# Substitutions in a nanobody against a Rhodobacter DUF1127 domain-containing protein

Target, the Rhodobacter DUF1127 domain-containing protein: MTFATTLSLPRLPSMDSFARKIAQWREAWELHRKYLTLLDELQSMSNRDWDDIGQSRLNAHEIARQTIYGR

Starting nanobody, numbered sequentially along the chain: QVQLVESGGGLVQAEGSLRLSCLVSGDSSNTVAMGWYRQAPGKQREFVARIMVGDGITYADSVRGRFTISKDNSKKTLYLQMGSLQPEDTAVYYCRLWTARGYWGQGTQVTVSS

The predicted pose of the binder on its target:
Amino acid sequence: MTFATTLSLPRLPSMDSFARKIAQWREAWELHRKYLTLLDELQSMSNRDWDDIGQSRLNAHEIARQTIYGR
Amino acid sequence: QVQLVESGGGLVQAEGSLRLSCLVSGDSSNTVAMGWYRQAPGKQREFVARIMVGDGITYADSVRGRFTISKDNSKKTLYLQMGSLQPEDTAVYYCRLWTARGYWGQGTQVTVSS
Repeated sequence: MTFATTLSLPRLPSMDSFARKIAQWREAWELHRKYLTLLDELQSMSNRDWDDIGQSRLNAHEIARQTIYGR
Repeated sequence: QVQLVESGGGLVQAEGSLRLSCLVSGDSSNTVAMGWYRQAPGKQREFVARIMVGDGITYADSVRGRFTISKDNSKKTLYLQMGSLQPEDTAVYYCRLWTARGYWGQGTQVTVSS
């Protein structure tokens, strides 16, 4: 007979809160990684590519930030 | 990995209006800009309008005030509302999308009759 515990045993609310914090940190880290990757790709574009997009290479950080983070 | 399909072209009378659509499919998550270009017979492809990821919009002088670029991110669609069309607006219109590289659609023909 198994009363394994059930699960309804609680995992304390603080465990769920902790798991939620870890998920938030993982998401933030993944966004930052995507930002760094996009920034590297943008800065690797040729001057011709920058002219074609109508932007300056000096704006690469701002463009990458707006693309990944939305602001 | 990104595909662009333009639609909405056709024959329209001078002073008429058309709305072009560009459906974006594939992985567009790193899109930094989208825009429209056109190529009239015997001419080089020219810029028409562009919208940046931060919503900065730029128009060519020849279309400013007559054309409006917009996007609907939920439908993954870029639009070009063309008003007060003239015969010199006759061209193949191309959608372009930029990530760290540029992508082109196959184009849609717009013909404006006098």

All structures and binding effects here were computed rather than measured, and may be mistaken.

## Design 1: V32->I

Binder V32, in CDR1, lay against target I63 and T67. For the V32->I variant, the predicted strength of binding grew, and it became the incumbent.

I32 kept target I63 and reached L42 in place of T67. Elsewhere, binder R50 gained a hydrogen bond to the backbone of target D52, and binder A33 left target I53. The extra methylene probably helped bridge the target's nonpolar helical side chains.

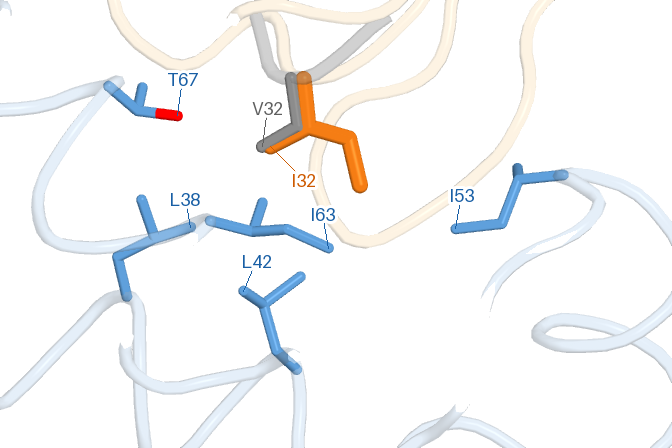
V32->I, with the old side chain gray, the new one orange, and target L38, L42, I53, I63 and T67 blue. Throughout, dashed lines are the polar contacts of just the one model drawn; the text follows the consensus of the predictions, so the two can differ.

## Design 2: R50->L

Binder R50, in CDR2, rested on target I53 and hydrogen-bonded to the backbone of D52 and I53. R50->L was evaluated for its effect on binding, and the prediction was strongly unfavorable.

No reliable pose emerged, and the incumbent stood. Leucine's side chain cannot donate hydrogen bonds, which may have mattered in this particular background.

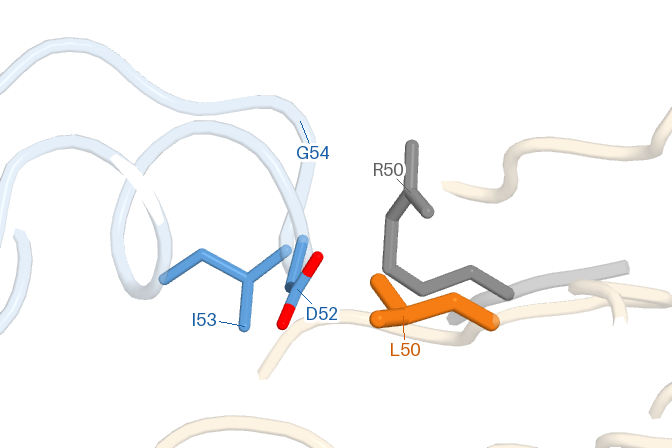
R50->L beside target D52, I53 and G54.

## Design 3: M52->N + V53->Q

In CDR2, binder M52 touched target Q55 and I63, while binder V53 met Q66 and T67. Together, the substitutions sharply decreased predicted affinity and were dropped.

The binder could not be placed with confidence. Amides are costly to bury without hydrogen-bond partners, so this surface may prefer nonpolar side chains, though either substitution could have been responsible.

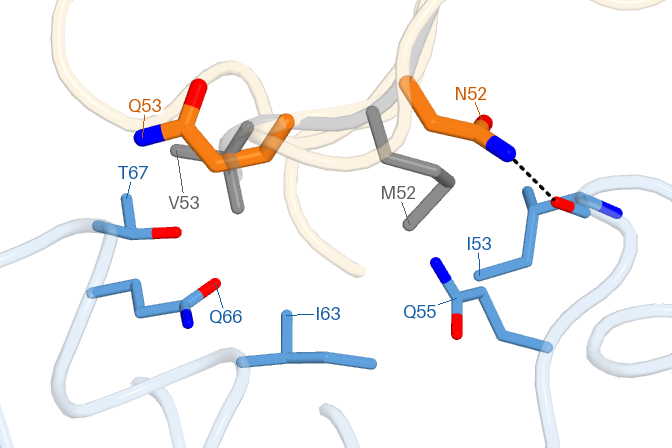
M52->N + V53->Q near target I53, Q55, I63, Q66 and T67.

## Design 4: S29->Y + A100->G

Binder S29, in CDR1, grazed target T67, and binder A100, in CDR3, sat against E41. This pair helped predicted binding and became the incumbent.

Y29 lay against target K34 and I68, G100 brushed E41, L42 and M45, and binder I32 added target L38. Binder Y37 lost a hydrogen bond to the backbone of target D52. A tyrosine ring suits the hydrocarbon portions of lysine and isoleucine, and glycine may have allowed a closer approach, but their contributions were not separated.

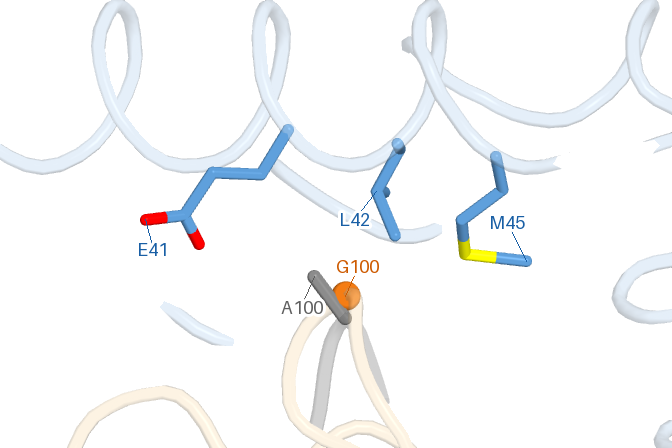
A100->G beside target E41, L42 and M45.

## Design 5: N30->S + G100->F

Binder N30, in CDR1, contacted target L38, and binder G100 lightly touched E41, L42 and M45. For this variant, the predicted strength of binding shrank greatly, so the incumbent remained.

Its pose was uncertain. A phenyl ring may have crowded the target where glycine had fitted, and the shorter serine may have lost contact with L38.

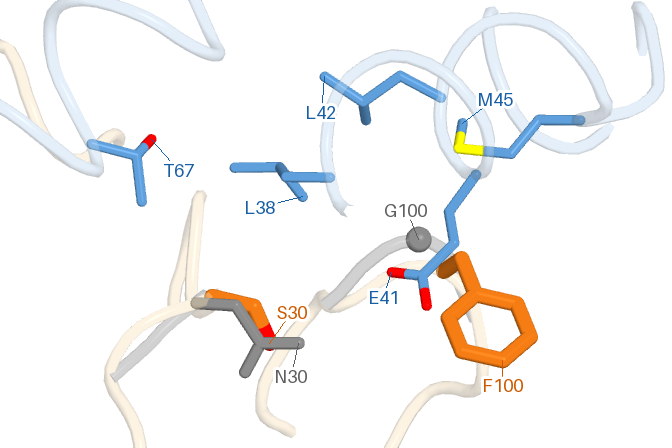
N30->S + G100->F with target L38, E41, L42, M45 and T67.

## Design 6: T31->V + W98->T

Binder T31, in CDR1, only skimmed target T67, whereas binder W98, in CDR3, covered D52 and I53. The computed verdict on the pair was strongly unfavorable, and neither was kept.

No dependable arrangement was found. Loss of the broad indole ring seemed the likelier cause, since valine is close to threonine in shape.

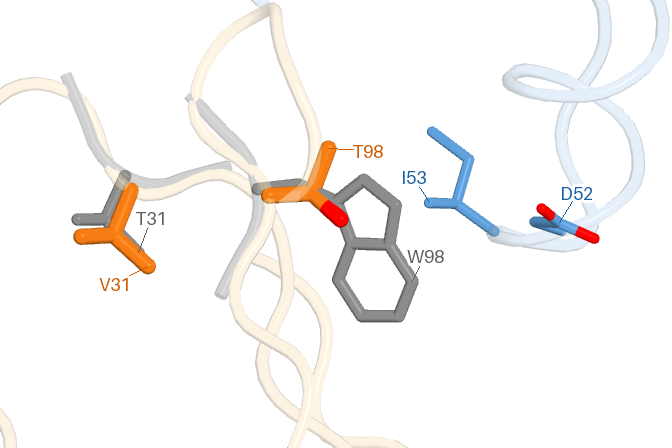
T31->V + W98->T with target D52 and I53.

## Design 7: A33->L + M52->L

Binder A33, in CDR1, had no lasting target contact, and binder M52 leaned on target Q55. The two leucines greatly decreased predicted affinity, leaving the incumbent in place.

The binding geometry was unresolved. Leucine is bulkier than alanine and, unlike methionine, branched, so either position may have fitted poorly despite staying nonpolar.

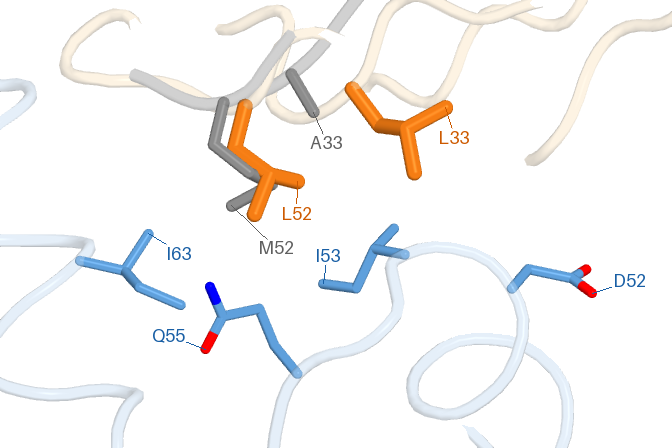
A33->L + M52->L near target D52, I53, Q55 and I63.

## Design 8: G100->M

Binder G100 lay at the edge of contact with target E41, L42 and M45. Methionine there badly hurt predicted binding and was not retained.

No trustworthy pose resulted. This lone substitution suggested that position 100 had little room, even for a flexible side chain compatible with its nonpolar neighbors. The loop may also have benefited from glycine's backbone freedom.

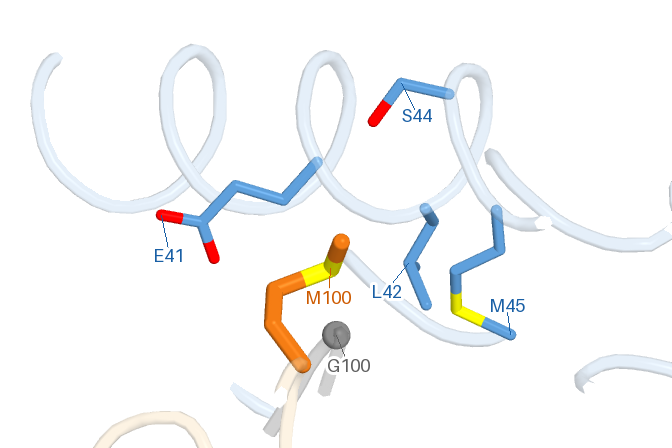
G100->M beside target E41, L42, S44 and M45.

## Design 9: A33->L + R50->E

Binder A33 made no consistent contact, while binder R50 touched target I53 and hydrogen-bonded to the backbone of D52 and I53. For this pair, the modelled strength of binding fell steeply, and the incumbent held.

The complex could not be modelled confidently. Glutamate may have been repelled by target D52 and backbone carbonyls, but A33->L, shared with design 7, was also a plausible cause.

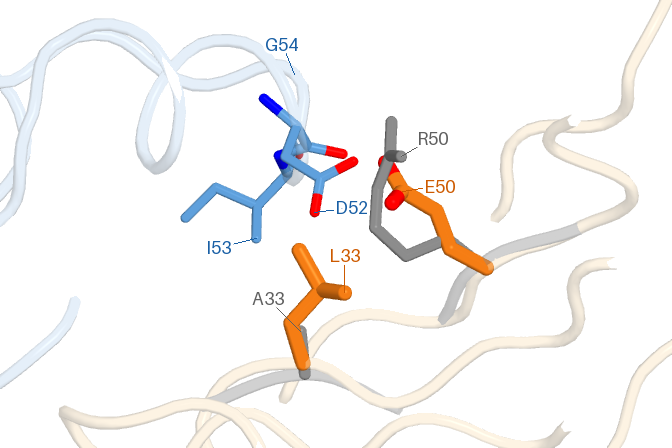
A33->L + R50->E, laid onto the earlier design's pose, with target D52, I53 and G54.

## Design 10: I32->F + R96->Y

Binder I32 nestled among target L38, L42, I63 and T67, and binder R96, in CDR3, formed a salt bridge with D52. The pair was predicted to be strongly unfavorable and was set aside.

No clear pose was obtained. Tyrosine removed the charge that complemented D52, and phenylalanine may have overfilled the space around position 32.

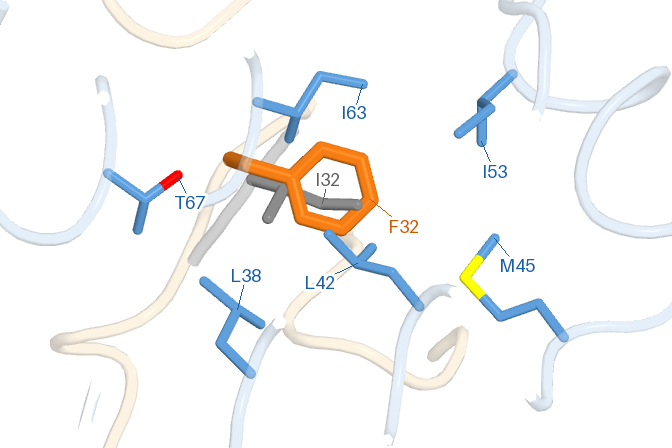
I32->F among target L38, L42, M45, I53, I63 and T67.

## Design 11: Y29->H + G100->S

Binder Y29 rested on target K34 and I68, and binder G100 brushed E41, L42 and M45. These substitutions decreased predicted affinity, and the incumbent stayed.

S100 contacted target E41 and hydrogen-bonded to it, but H29 held no stable contact and binder I32 lost target L38. The new hydrogen bond apparently did not repay the packing lost from CDR1.

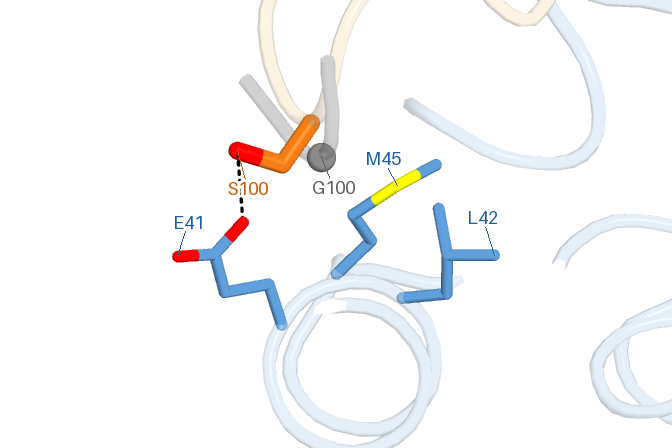
G100->S beside target E41, L42 and M45.

## Design 12: I57->T

Binder I57, in CDR2, had no persistent contact with the target. Threonine left predicted binding about the same, so the incumbent was retained.

T57 was likewise out of contact, which probably explained why added polarity mattered so little.

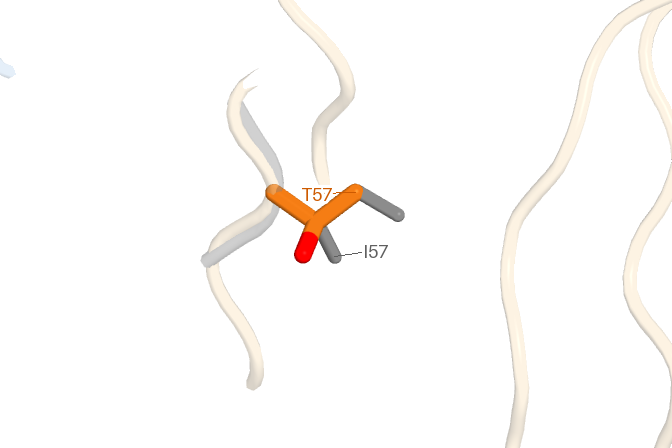
I57->T, with no target residue close enough to be drawn.

## Design 13: Y29->E + W98->K

Binder Y29 lay on target K34 and I68, and binder W98 on D52 and I53. For this variant, the expected strength of binding shrank greatly, and it was discarded.

Its placement was unreliable. Glutamate might have paired with target K34, and lysine with D52, but opposite charges apparently did not make up for removing the aromatic surfaces.

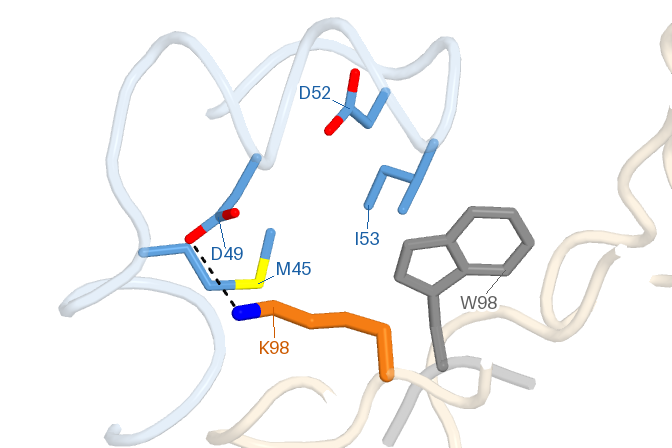
W98->K near target M45, D49, D52 and I53.

## Design 14: R50->L + G102->S

Binder R50 contacted target I53 and hydrogen-bonded to the backbone of D52 and I53, while binder G102, in CDR3, made no regular contact. The prediction for the pair was favorable, and it became the incumbent.

L50 kept target I53 without the hydrogen bonds, and binder M52 joined it there. Target D52 lost its contact with binder W98 and a hydrogen bond with binder Y37. S102 stayed clear of the target.

Leucine suits a nonpolar partner such as I53, yet R50->L alone had fared very poorly in design 2. The difference presumably involved S102, or the Y29 and G100 acquired in between; the contacts did not settle which.

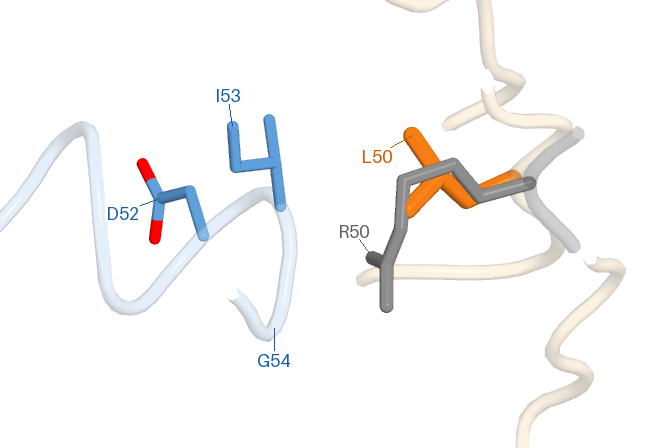
R50->L beside target D52, I53 and G54.

## Design 15: R96->D + G100->A

Binder R96 formed salt bridges with target D49 and D52, and binder G100 skimmed E41, L42 and M45. The substitutions sharply decreased predicted affinity and were not carried forward.

No convincing pose appeared. Placing aspartate opposite the target's aspartates was the likelier cause, since alanine at position 100 had been accommodated in the starting design.

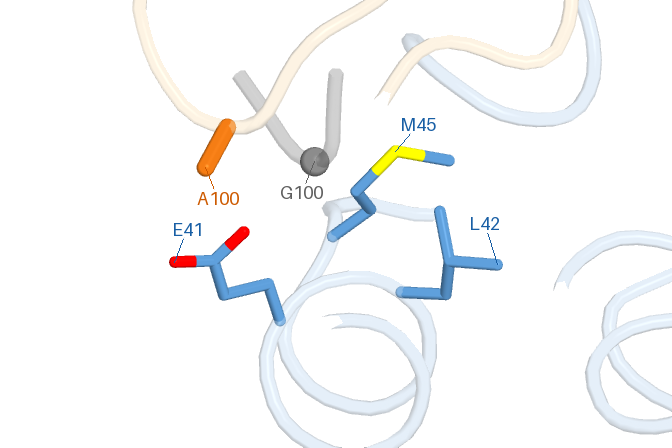
G100->A, laid onto the earlier design's pose, with target E41, L42 and M45.

## Design 16: G54->R + G100->S

Binder G54, in CDR2, just reached target Q66, and binder G100 grazed E41, L42 and M45. This combination severely hurt predicted binding, so the incumbent stood.

The binder's position was poorly defined. Serine at 100 had allowed a pose in design 11, which cast suspicion on R54: it may have been crowded, or repelled by target R71.

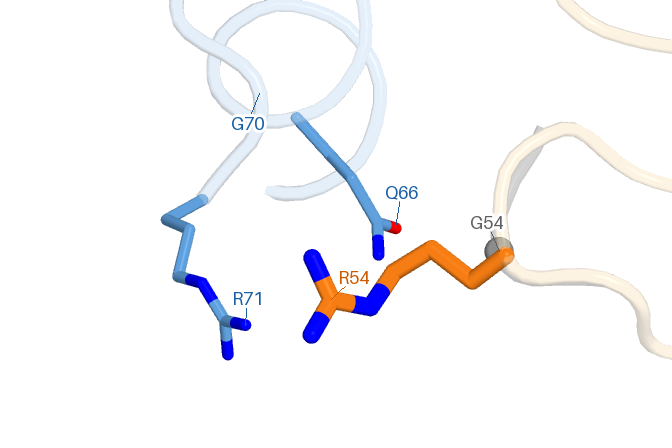
G54->R, laid onto the earlier design's pose, with target Q66, G70 and R71.

## Design 17: N30->V + M52->I

Binder N30 touched target L38, and binder M52 spanned I53, Q55 and I63. For this variant, the predicted strength of binding dropped greatly, and neither substitution was adopted.

V30 contacted target L38 and T67, but I52 kept only Q55, and binder Y29 lost K34 and I68. Binder A33 gained target I53, and binder W98 regained D52. These gains apparently did not offset isoleucine's shorter reach and the loss of the tyrosine contacts.

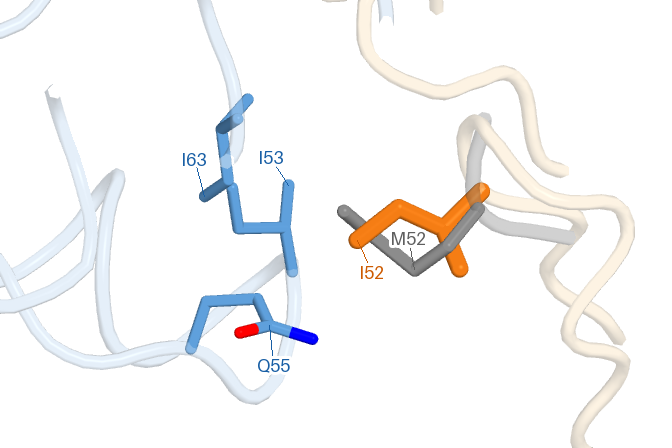
M52->I near target I53, Q55 and I63.

## Design 18: I32->W

Binder I32 sat among target L38, L42, I63 and T67. I32->W was evaluated alone, and its predicted effect was strongly unfavorable, leaving the incumbent unchanged.

No credible pose was found. Position 32 had benefited from one extra methylene, but an indole probably exceeded the available space.

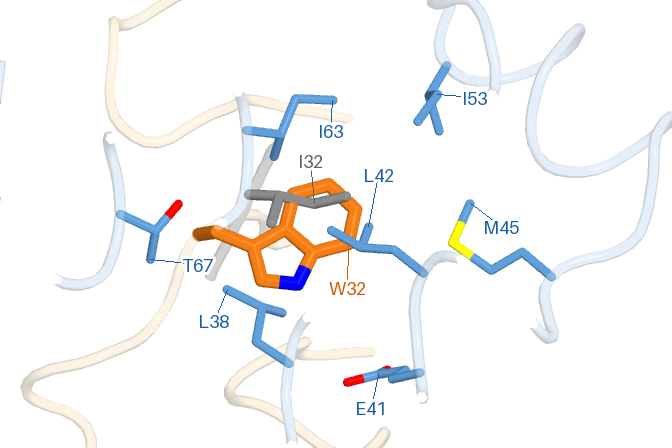
I32->W among target L38, E41, L42, M45, I53, I63 and T67.

## What the target wants from a binder

The best overall was design 14, carrying S29->Y + V32->I + R50->L + A100->G + G102->S. It was predicted to bind far better than the starting nanobody, with moderate confidence in its interface.

Final sequence: QVQLVESGGGLVQAEGSLRLSCLVSGDSYNTIAMGWYRQAPGKQREFVALIMVGDGITYADSVRGRFTISKDNSKKTLYLQMGSLQPEDTAVYYCRLWTGRSYWGQGTQVTVSS

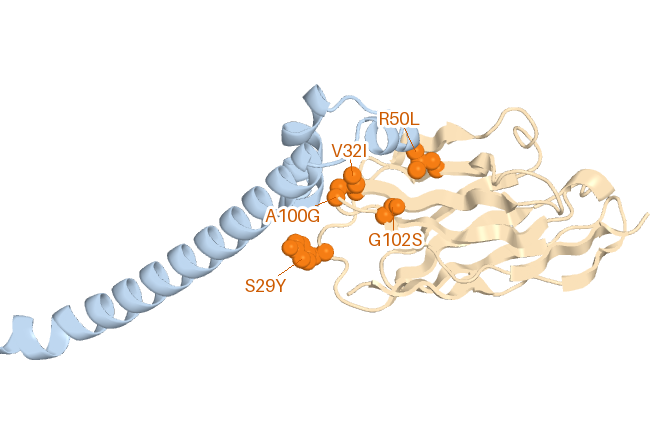
The final complex, with the target pale blue, the binder pale orange, and side chains that differ from the start as orange spheres.

The predictions favored close packing on a largely helical surface. In CDR1, that meant a medium aliphatic side chain, isoleucine, at binder position 32 against target L38, L42, I63 and T67, with Y29 over target K34 and I68 and N30 beside L38. In CDR2, the long, unbranched M52 reached target I53, Q55 and I63, while the compact V53 met Q66 and T67. Leucine at binder position 50 suited target I53, but was favored only in the presence of Y29, G100 and S102.

In CDR3, the predictions favored a positive R96 opposite target D49 and D52, an aromatic W98 on target I53, and a minimal residue at 100. They argued most directly against tryptophan at 32 and methionine at 100. Paired substitutions, less conclusively, also warned against enlarging binder A33 or G54, shortening M52, placing acids at 50 or 96, and trading the aromatic rings at 29 and 98 for polar or charged side chains.